# A minibinder against an ArpU family transcriptional regulator

This site on an ArpU family transcriptional regulator mixes exposed aromatic and aliphatic side chains with charged residues and polar loops. A binder has to cover the greasy surface while compensating the polar groups it removes from water.

Target sequence: MVKTASKVNDFLHNDLKEYLANAGMHKADLSSPQLTPDAVSHSNSNSAEDNIMKIFDYENKCWAVGCAINNCNKINRQILKSSVIKDISDAEQIMNIGYSDRTFYRKKQEALCEFANRIQYWAFKFNTNIEELRVYQSEENCV

Starting binder, 64 residues: SFEEVLEVARRRLEKLNPKQRKRLEEIMRELYEKDPDESPYTIVARAKYQLSLELQMPEPFRRN

Structure prediction before any mutation:
């Protein structure tokens, strides 16, 4: 779905940045489940217990995002990592892969939709909440 | 392995006071023993959630 893909793209480029900042993580930490190089200073807060619980929850959200990306099929995983983690432009990806523009954007839409299909399972598995990213057709006129 | 669970949790344990640290480790061990094949990240994520619930409870209602 075009609407689902647009919503996922916005989420991965905006909300995810918020999650990473609040968790004290970098987007490179999403590439694989390994010991993370923690180059970002953790926030200093006056309310240590409340702050740590927020940090833990944002960290669980980041882990869910990472798992959703890493468990996509190979092609979709590569597109999502290239776009979101490595900041590789669409034009550069098209050049490197050898797709037509139309083929690349169709495959990118599929990758974003696969992410939307997988993210709720990982949010549940890690006991956190992430907004529903799937957009259902014709719901704006539902009765 | 439980050592993998502890490694994933290391930076979280450093942020906690000694009582919270001990409690998180206890929760992680309980979860690990129930399902040793579960991903270390899932075990740590669920343990963090459980500790957060316990820290929100009034003291008279906390139980082991």
């Amino acid at each position: 779905m075009v609407k689902t893909a647009s919503k996922v793209n916005d989420f991965l480029h905006n909300d995810l940045k918020e999650y990473l900042a609040n968790a004290g993580m970098h987007k490179a930490d999403l590439s694989s489940p390994q010991l993370t190089p923690d180059a970002v200073s953790h926030s200093n807060s006056n309310s240590a217990e409340d702050n740590i619980m927020k940090i833990f929850d944002y960290e669980n959200k980041c882990w869910a995002v990472g798992c959703a990306i890493n468990n996509c099929n190979k092609i979709n995983r590569q597109i999502l990592k290239s776009s979101v983690i490595k900041d590789i432009s669409d034009a550069e990806q098209i050049m490197n892969i050898g797709y037509s523009d139309r083929t690349f954007y169709r495959k990118k839409q599929e990758a974003l939709c696969e992410f939307a299909n997988r993210i709720q399972y990982w949010a549940f598995k890690f006991n956190t909440n992430i907004e529903e990213l799937r957009v259902y057709q014709s719901e704006e006129n539902c009765v | 392995s439980f050592e993998e669970v502890l490694e994933v949790a290391r930076r979280r344990l450093e942020k906690l006071n000694p009582k919270q640290r001990k409690r998180l480790e206890e929760i992680m061990r309980e979860l690990y023993e129930k399902d040793p094949d579960e991903s270390p990240y899932t075990i740590v994520a669920r343990a963090k959630y459980q500790l957060s619930l316990e820290l929100q409870m009034p003291e008279p209602f906390r139980r082991n």

Every structure and binding outcome described here came from computation rather than experiment.

At the start, binder helices 1 and 3 lay against target Phe56 and Trp63, with helix 3 also reaching target Met53 and Lys125 to Asn127. Each mutant was built on the best design so far, called the template, and compared with it.

## Helix 3 and the preceding loop

Y41M+R46N+Y49F gave a large predicted gain of affinity and became the template. Binder Met41 kept the packing on target Pro33 and Trp63 but lost tyrosine's hydrogen bond to the Gln34 backbone. Position 46 traded a hydrogen bond to the target's Lys125 backbone for one to Asn127, against which binder Phe49 rested as tyrosine had. Binder Gln56 also reached target Met53. This mutant alone could not apportion the credit.

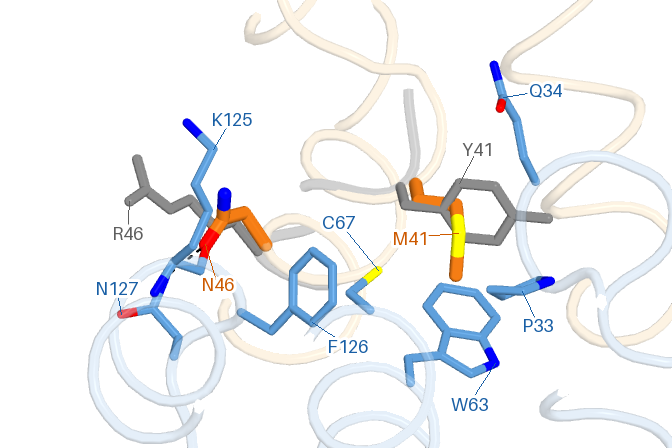
Y41M and R46N near target Pro33, Trp63 and Asn127, with old side chains gray, new ones orange and target residues blue. Here and below, any dashes link polar atoms that lie close in one sampled model; some don't hold up in repeat predictions, and the text doesn't count them.

E38M was predicted to weaken binding greatly. Glu38, in the binder loop before helix 3, had formed a salt bridge with target Lys125, and the mutant could not be placed reliably. Uncharged methionine cannot replace that pairing, which may have anchored this edge.

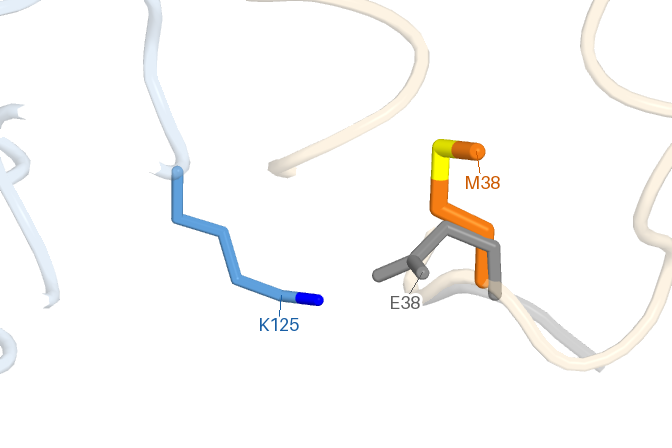
E38M overlaid on the template's pose, beside target Lys125.

## Helices 1 and 3 across the site

R11E likely made a far looser binder than the template. Arg11 in helix 1 had been paired with target Asp38, whereas glutamate only grazed target Val40. The binder shifted, and its Gln56 left target Met53. Placing one acid near another plausibly turned attraction into repulsion.

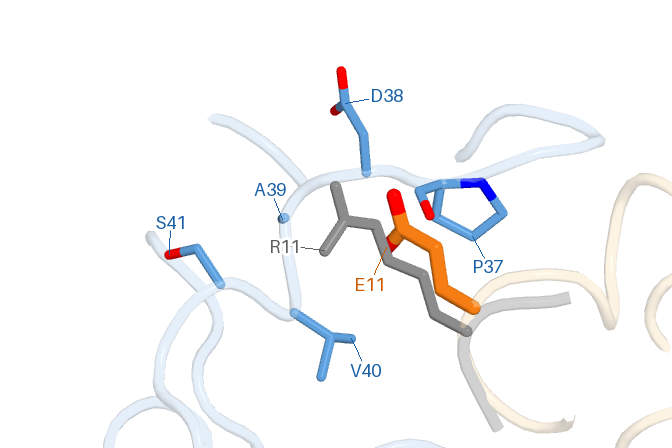
R11E beside the target stretch from Pro37 to Ser41.

The computed affinity of N46S came out behind the template's. Both asparagine and serine at this helix 3 position hydrogen-bonded to target Asn127, so the contacts did not explain the loss.

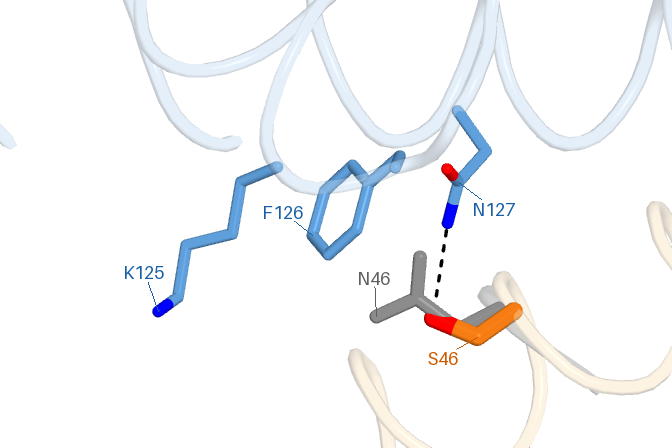
N46S with target Lys125, Phe126 and Asn127.

With R12L, the binder likely ranked below the template. Arg12 in helix 1 had lain against target Phe56 and Glu59, forming a salt bridge with the latter. Leucine kept only Phe56, although binder Met41 gained target Gln34. Arginine probably suited this boundary by offering both a hydrocarbon stem and a charged tip.

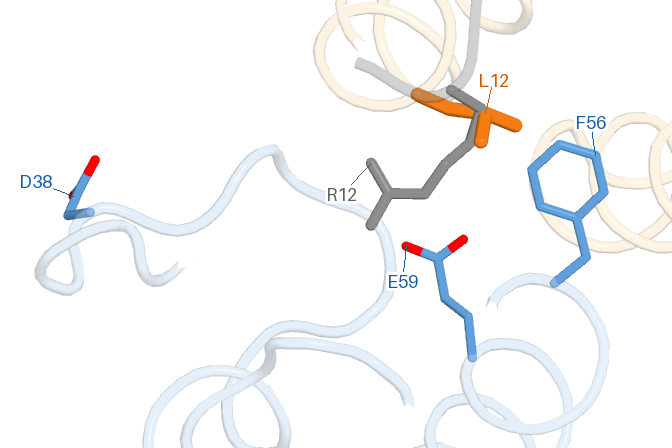
R12L with target Asp38, Phe56 and Glu59.

In the A45V mutant, predicted recognition of the target was far poorer. Ala45 in helix 3 had nestled against target Trp63 and Phe126, its backbone hydrogen-bonded to Asn60. Valine yielded no dependable pose, probably because its branched side chain could not fit where the helix approached so closely.

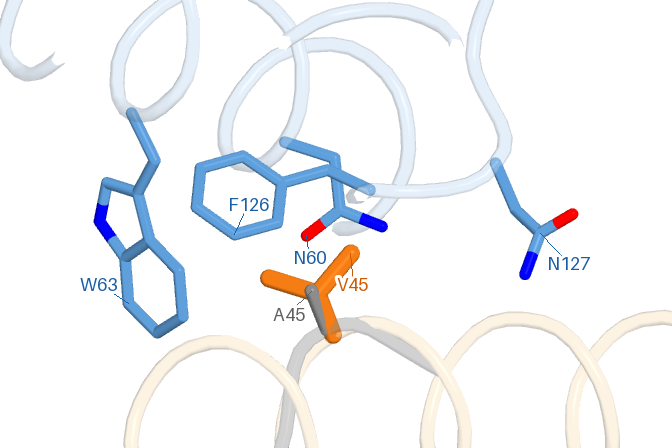
A45V overlaid on the template's pose, among target Asn60, Trp63, Phe126 and Asn127.

K15R brought a predicted gain of affinity and was carried forward. Lys15 in helix 1 had scarcely reached target Ile52; arginine settled against target Ile55, and binder Met41 gained target Cys67. The longer side chain, with its flat guanidinium group, may have seated the binder better.

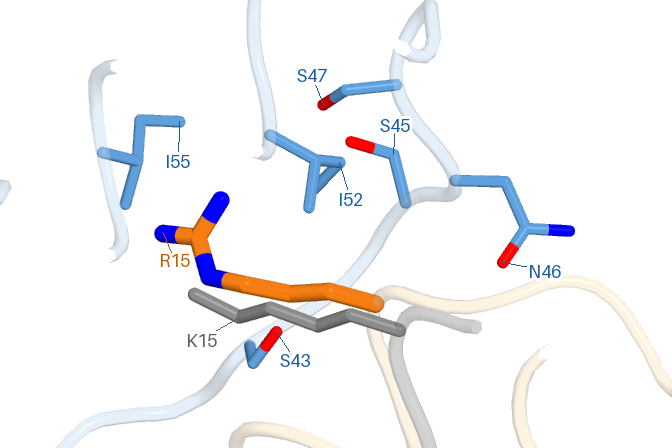
K15R near target Asn46, Ile52 and Ile55.

## Along helix 3 and its flanking loops

S52L weakened modelled binding. Binder Ser52 had touched target Met53, and leucine added target Phe56, but binder Met41 lost Cys67. Bulk at one end of the helix may have disturbed the other, so that a local gain cost more than it returned.

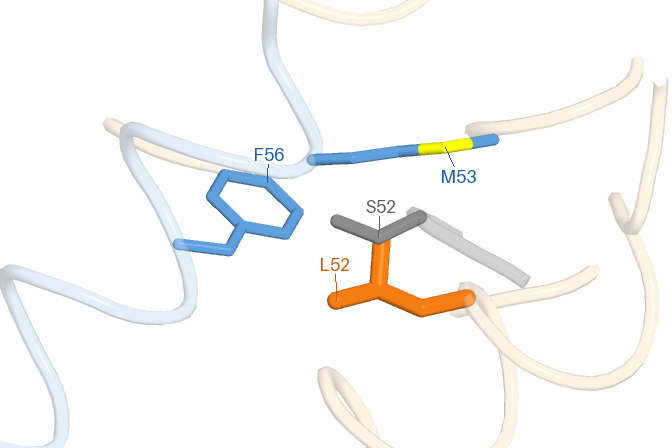
S52L against target Met53 and Phe56.

R21M+E38D+R62L likely produced a much looser binder. In the template, Arg21 of helix 2 had no lasting target contact, while loop residues Glu38 and Arg62 formed salt bridges with target Lys125 and Glu49, respectively. The mutant's placement was uncertain. Shortening the acid and removing the Arg62 charge could have disrupted both bridges, but the effects were not separable.

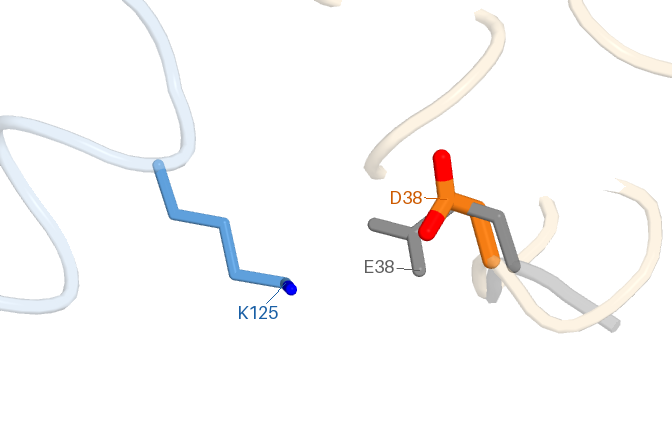
E38D overlaid on the template's pose, beside target Lys125.

The predicted affinity of the reversion M41Y fell far behind the template's. Binder Met41 had contacted target Pro33, Gln34, Trp63, Cys67 and Phe126. Tyrosine hydrogen-bonded to the Pro33 and Gln34 backbones but lost the packing on Gln34 and Cys67. Flexible nonpolar packing apparently mattered more than those bonds, suggesting that Y41M had contributed to the first mutant's gain.

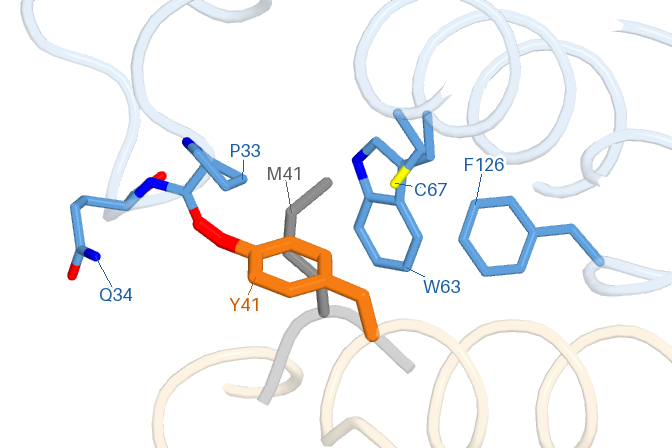
M41Y among target Pro33, Gln34, Trp63, Cys67 and Phe126.

With E7S+R21S+F49L, the binder likely ranked far below the template. No trustworthy pose emerged. Binder Glu7 and Arg21 had lacked steady contacts, whereas Phe49 had rested on target Asn127. Loss of that ring was thus a reasonable suspect, though the serines might also have destabilized their helices.

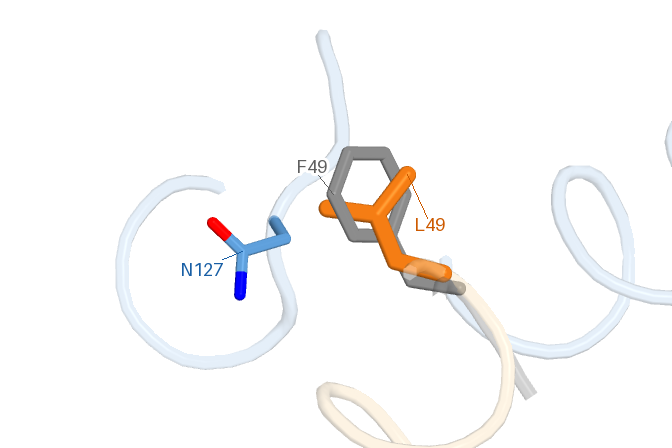
F49L beside target Asn127.

In the M41Q mutant, modelled recognition was far poorer than in the template. The binder, whose Met41 had fitted among target Trp63, Cys67 and Phe126, no longer docked convincingly. Glutamine resembles methionine in length and flexibility, so its polar amide was the probable liability.

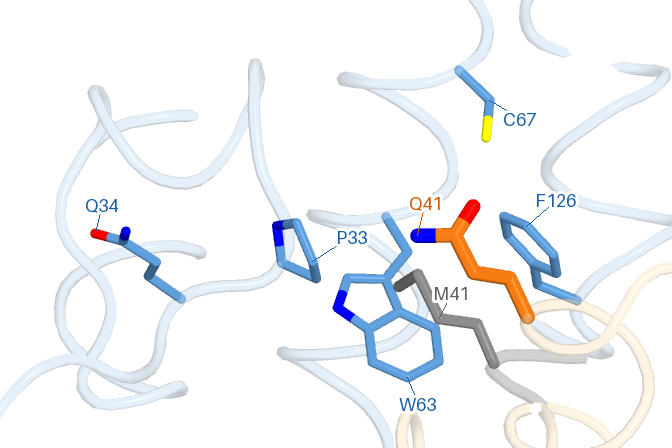
M41Q with target Pro33, Gln34, Trp63, Cys67 and Phe126.

## Around target Glu59 and the neighboring loops

For K48A, the predicted outcome was a gain of affinity, and it became the template. Lys48 in helix 3 had lain against target Phe56 and Trp63, with a salt bridge to Glu59 and a hydrogen bond to Asn60. Alanine kept only Phe56. However, binder Arg12 now bonded to target Asn60, while binder Arg15 paired with Glu59 and bonded to the target's Ala23 backbone. Removing lysine may have relieved crowding among positive charges and let the arginines take over its partners.

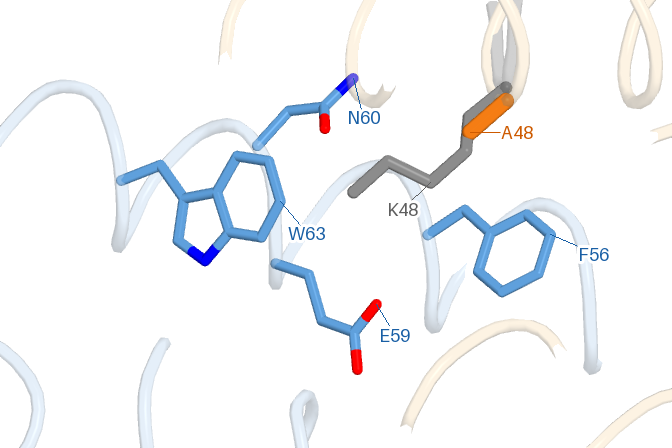
K48A with target Phe56, Glu59, Asn60 and Trp63.

E7S had essentially no effect on predicted binding and was not kept. Glu7 in helix 1 had only brushed target Pro37, and serine found no regular partner. Binder Arg11 gained bonds to the target's Ala23 backbone and Glu59, and binder Arg15 reached Ile52, without net benefit. This hinted that E7S alone had not caused the loss in E7S+R21S+F49L, although the template had since changed.

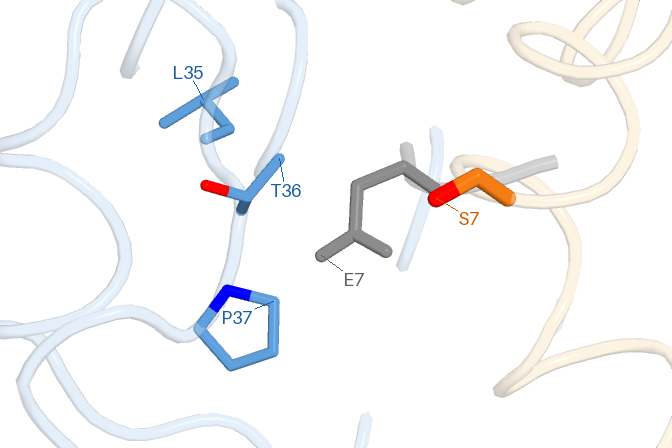
E7S near target Leu35, Thr36 and Pro37.

R11V likely left the binder neither tighter nor looser, and the template stood. Binder Arg11 had hydrogen-bonded to the target's Gly24 backbone and touched Pro37; valine leaned on target Leu35 instead. Arginine thus seemed dispensable here, and the R11E penalty may have reflected the added negative charge or the earlier template's different contacts.

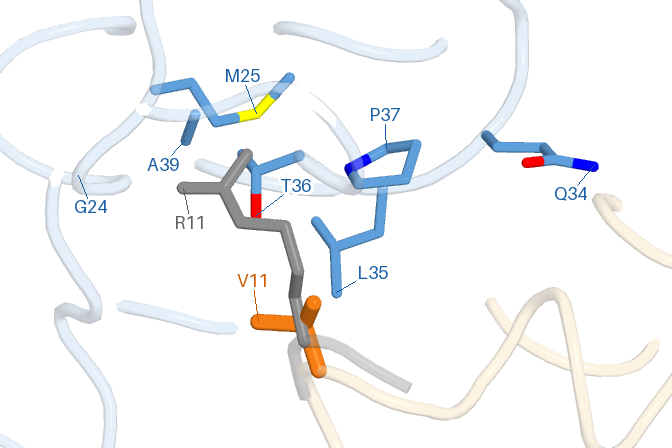
R11V near target Gly24, Leu35 and Pro37.

The expected affinity of R11F+M41V+S52F came out far behind the template's. The mutant had no credible placement. Binder Arg11 had contacted target Gly24 and Pro37, Met41 had reached Trp63, Cys67 and Phe126, and Ser52 had touched Met53. Earlier mutants cast suspicion on losing methionine and enlarging position 52, but no single cause was isolated.

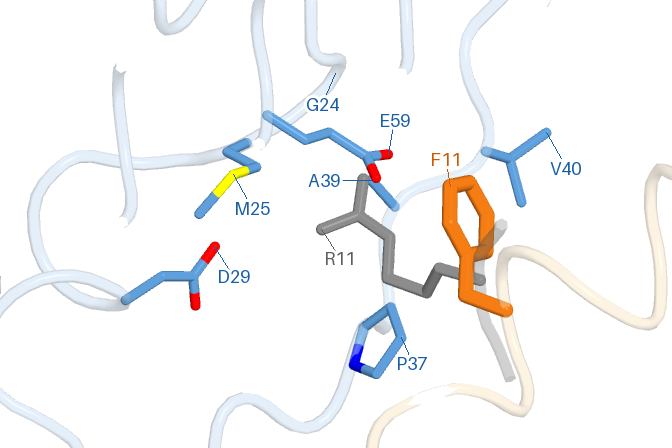
R11F near target Gly24, Met25, Pro37 and Glu59.

## What this target wants from a binder

The best design carried K15R+Y41M+R46N+K48A+Y49F. It had a confidently modelled interface and was predicted to bind far better than the start.

Final sequence: SFEEVLEVARRRLERLNPKQRKRLEEIMRELYEKDPDESPMTIVANAAFQLSLELQMPEPFRRN

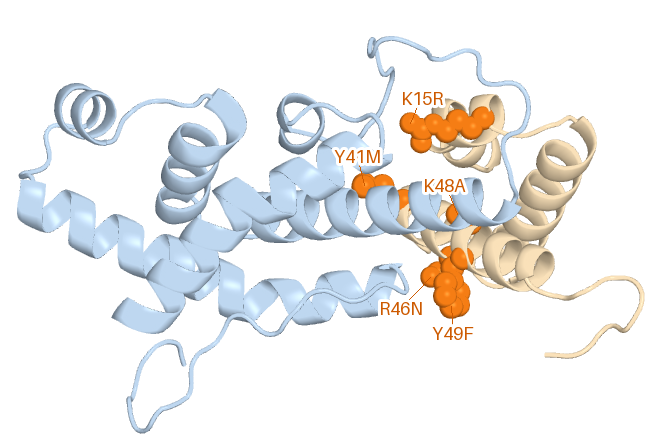
The final complex, with the target pale blue, the binder pale orange and side chains that differ from the start as orange spheres.

The predictions favored a close nonpolar fit around target Trp63, supplied by binder Val8, Met41, Val44 and Ala45, although the valines were never varied. Position 41 did best with flexible methionine, and positions 45, 48 and 52 with small side chains.

Around that core, they favored binder Arg12 and Arg15 facing target Glu59, Glu38 facing target Lys125, and Asn46 facing target Asn127. Binder Phe49 also lay there but was never tested alone. Binder position 7 tolerated serine, and position 11 valine.

The changes to avoid in the binder, by these predictions, were glutamate at 11, leucine at 12, loss of the acid at 38, tyrosine or glutamine at 41, serine at 46, and added bulk at 45 or 52.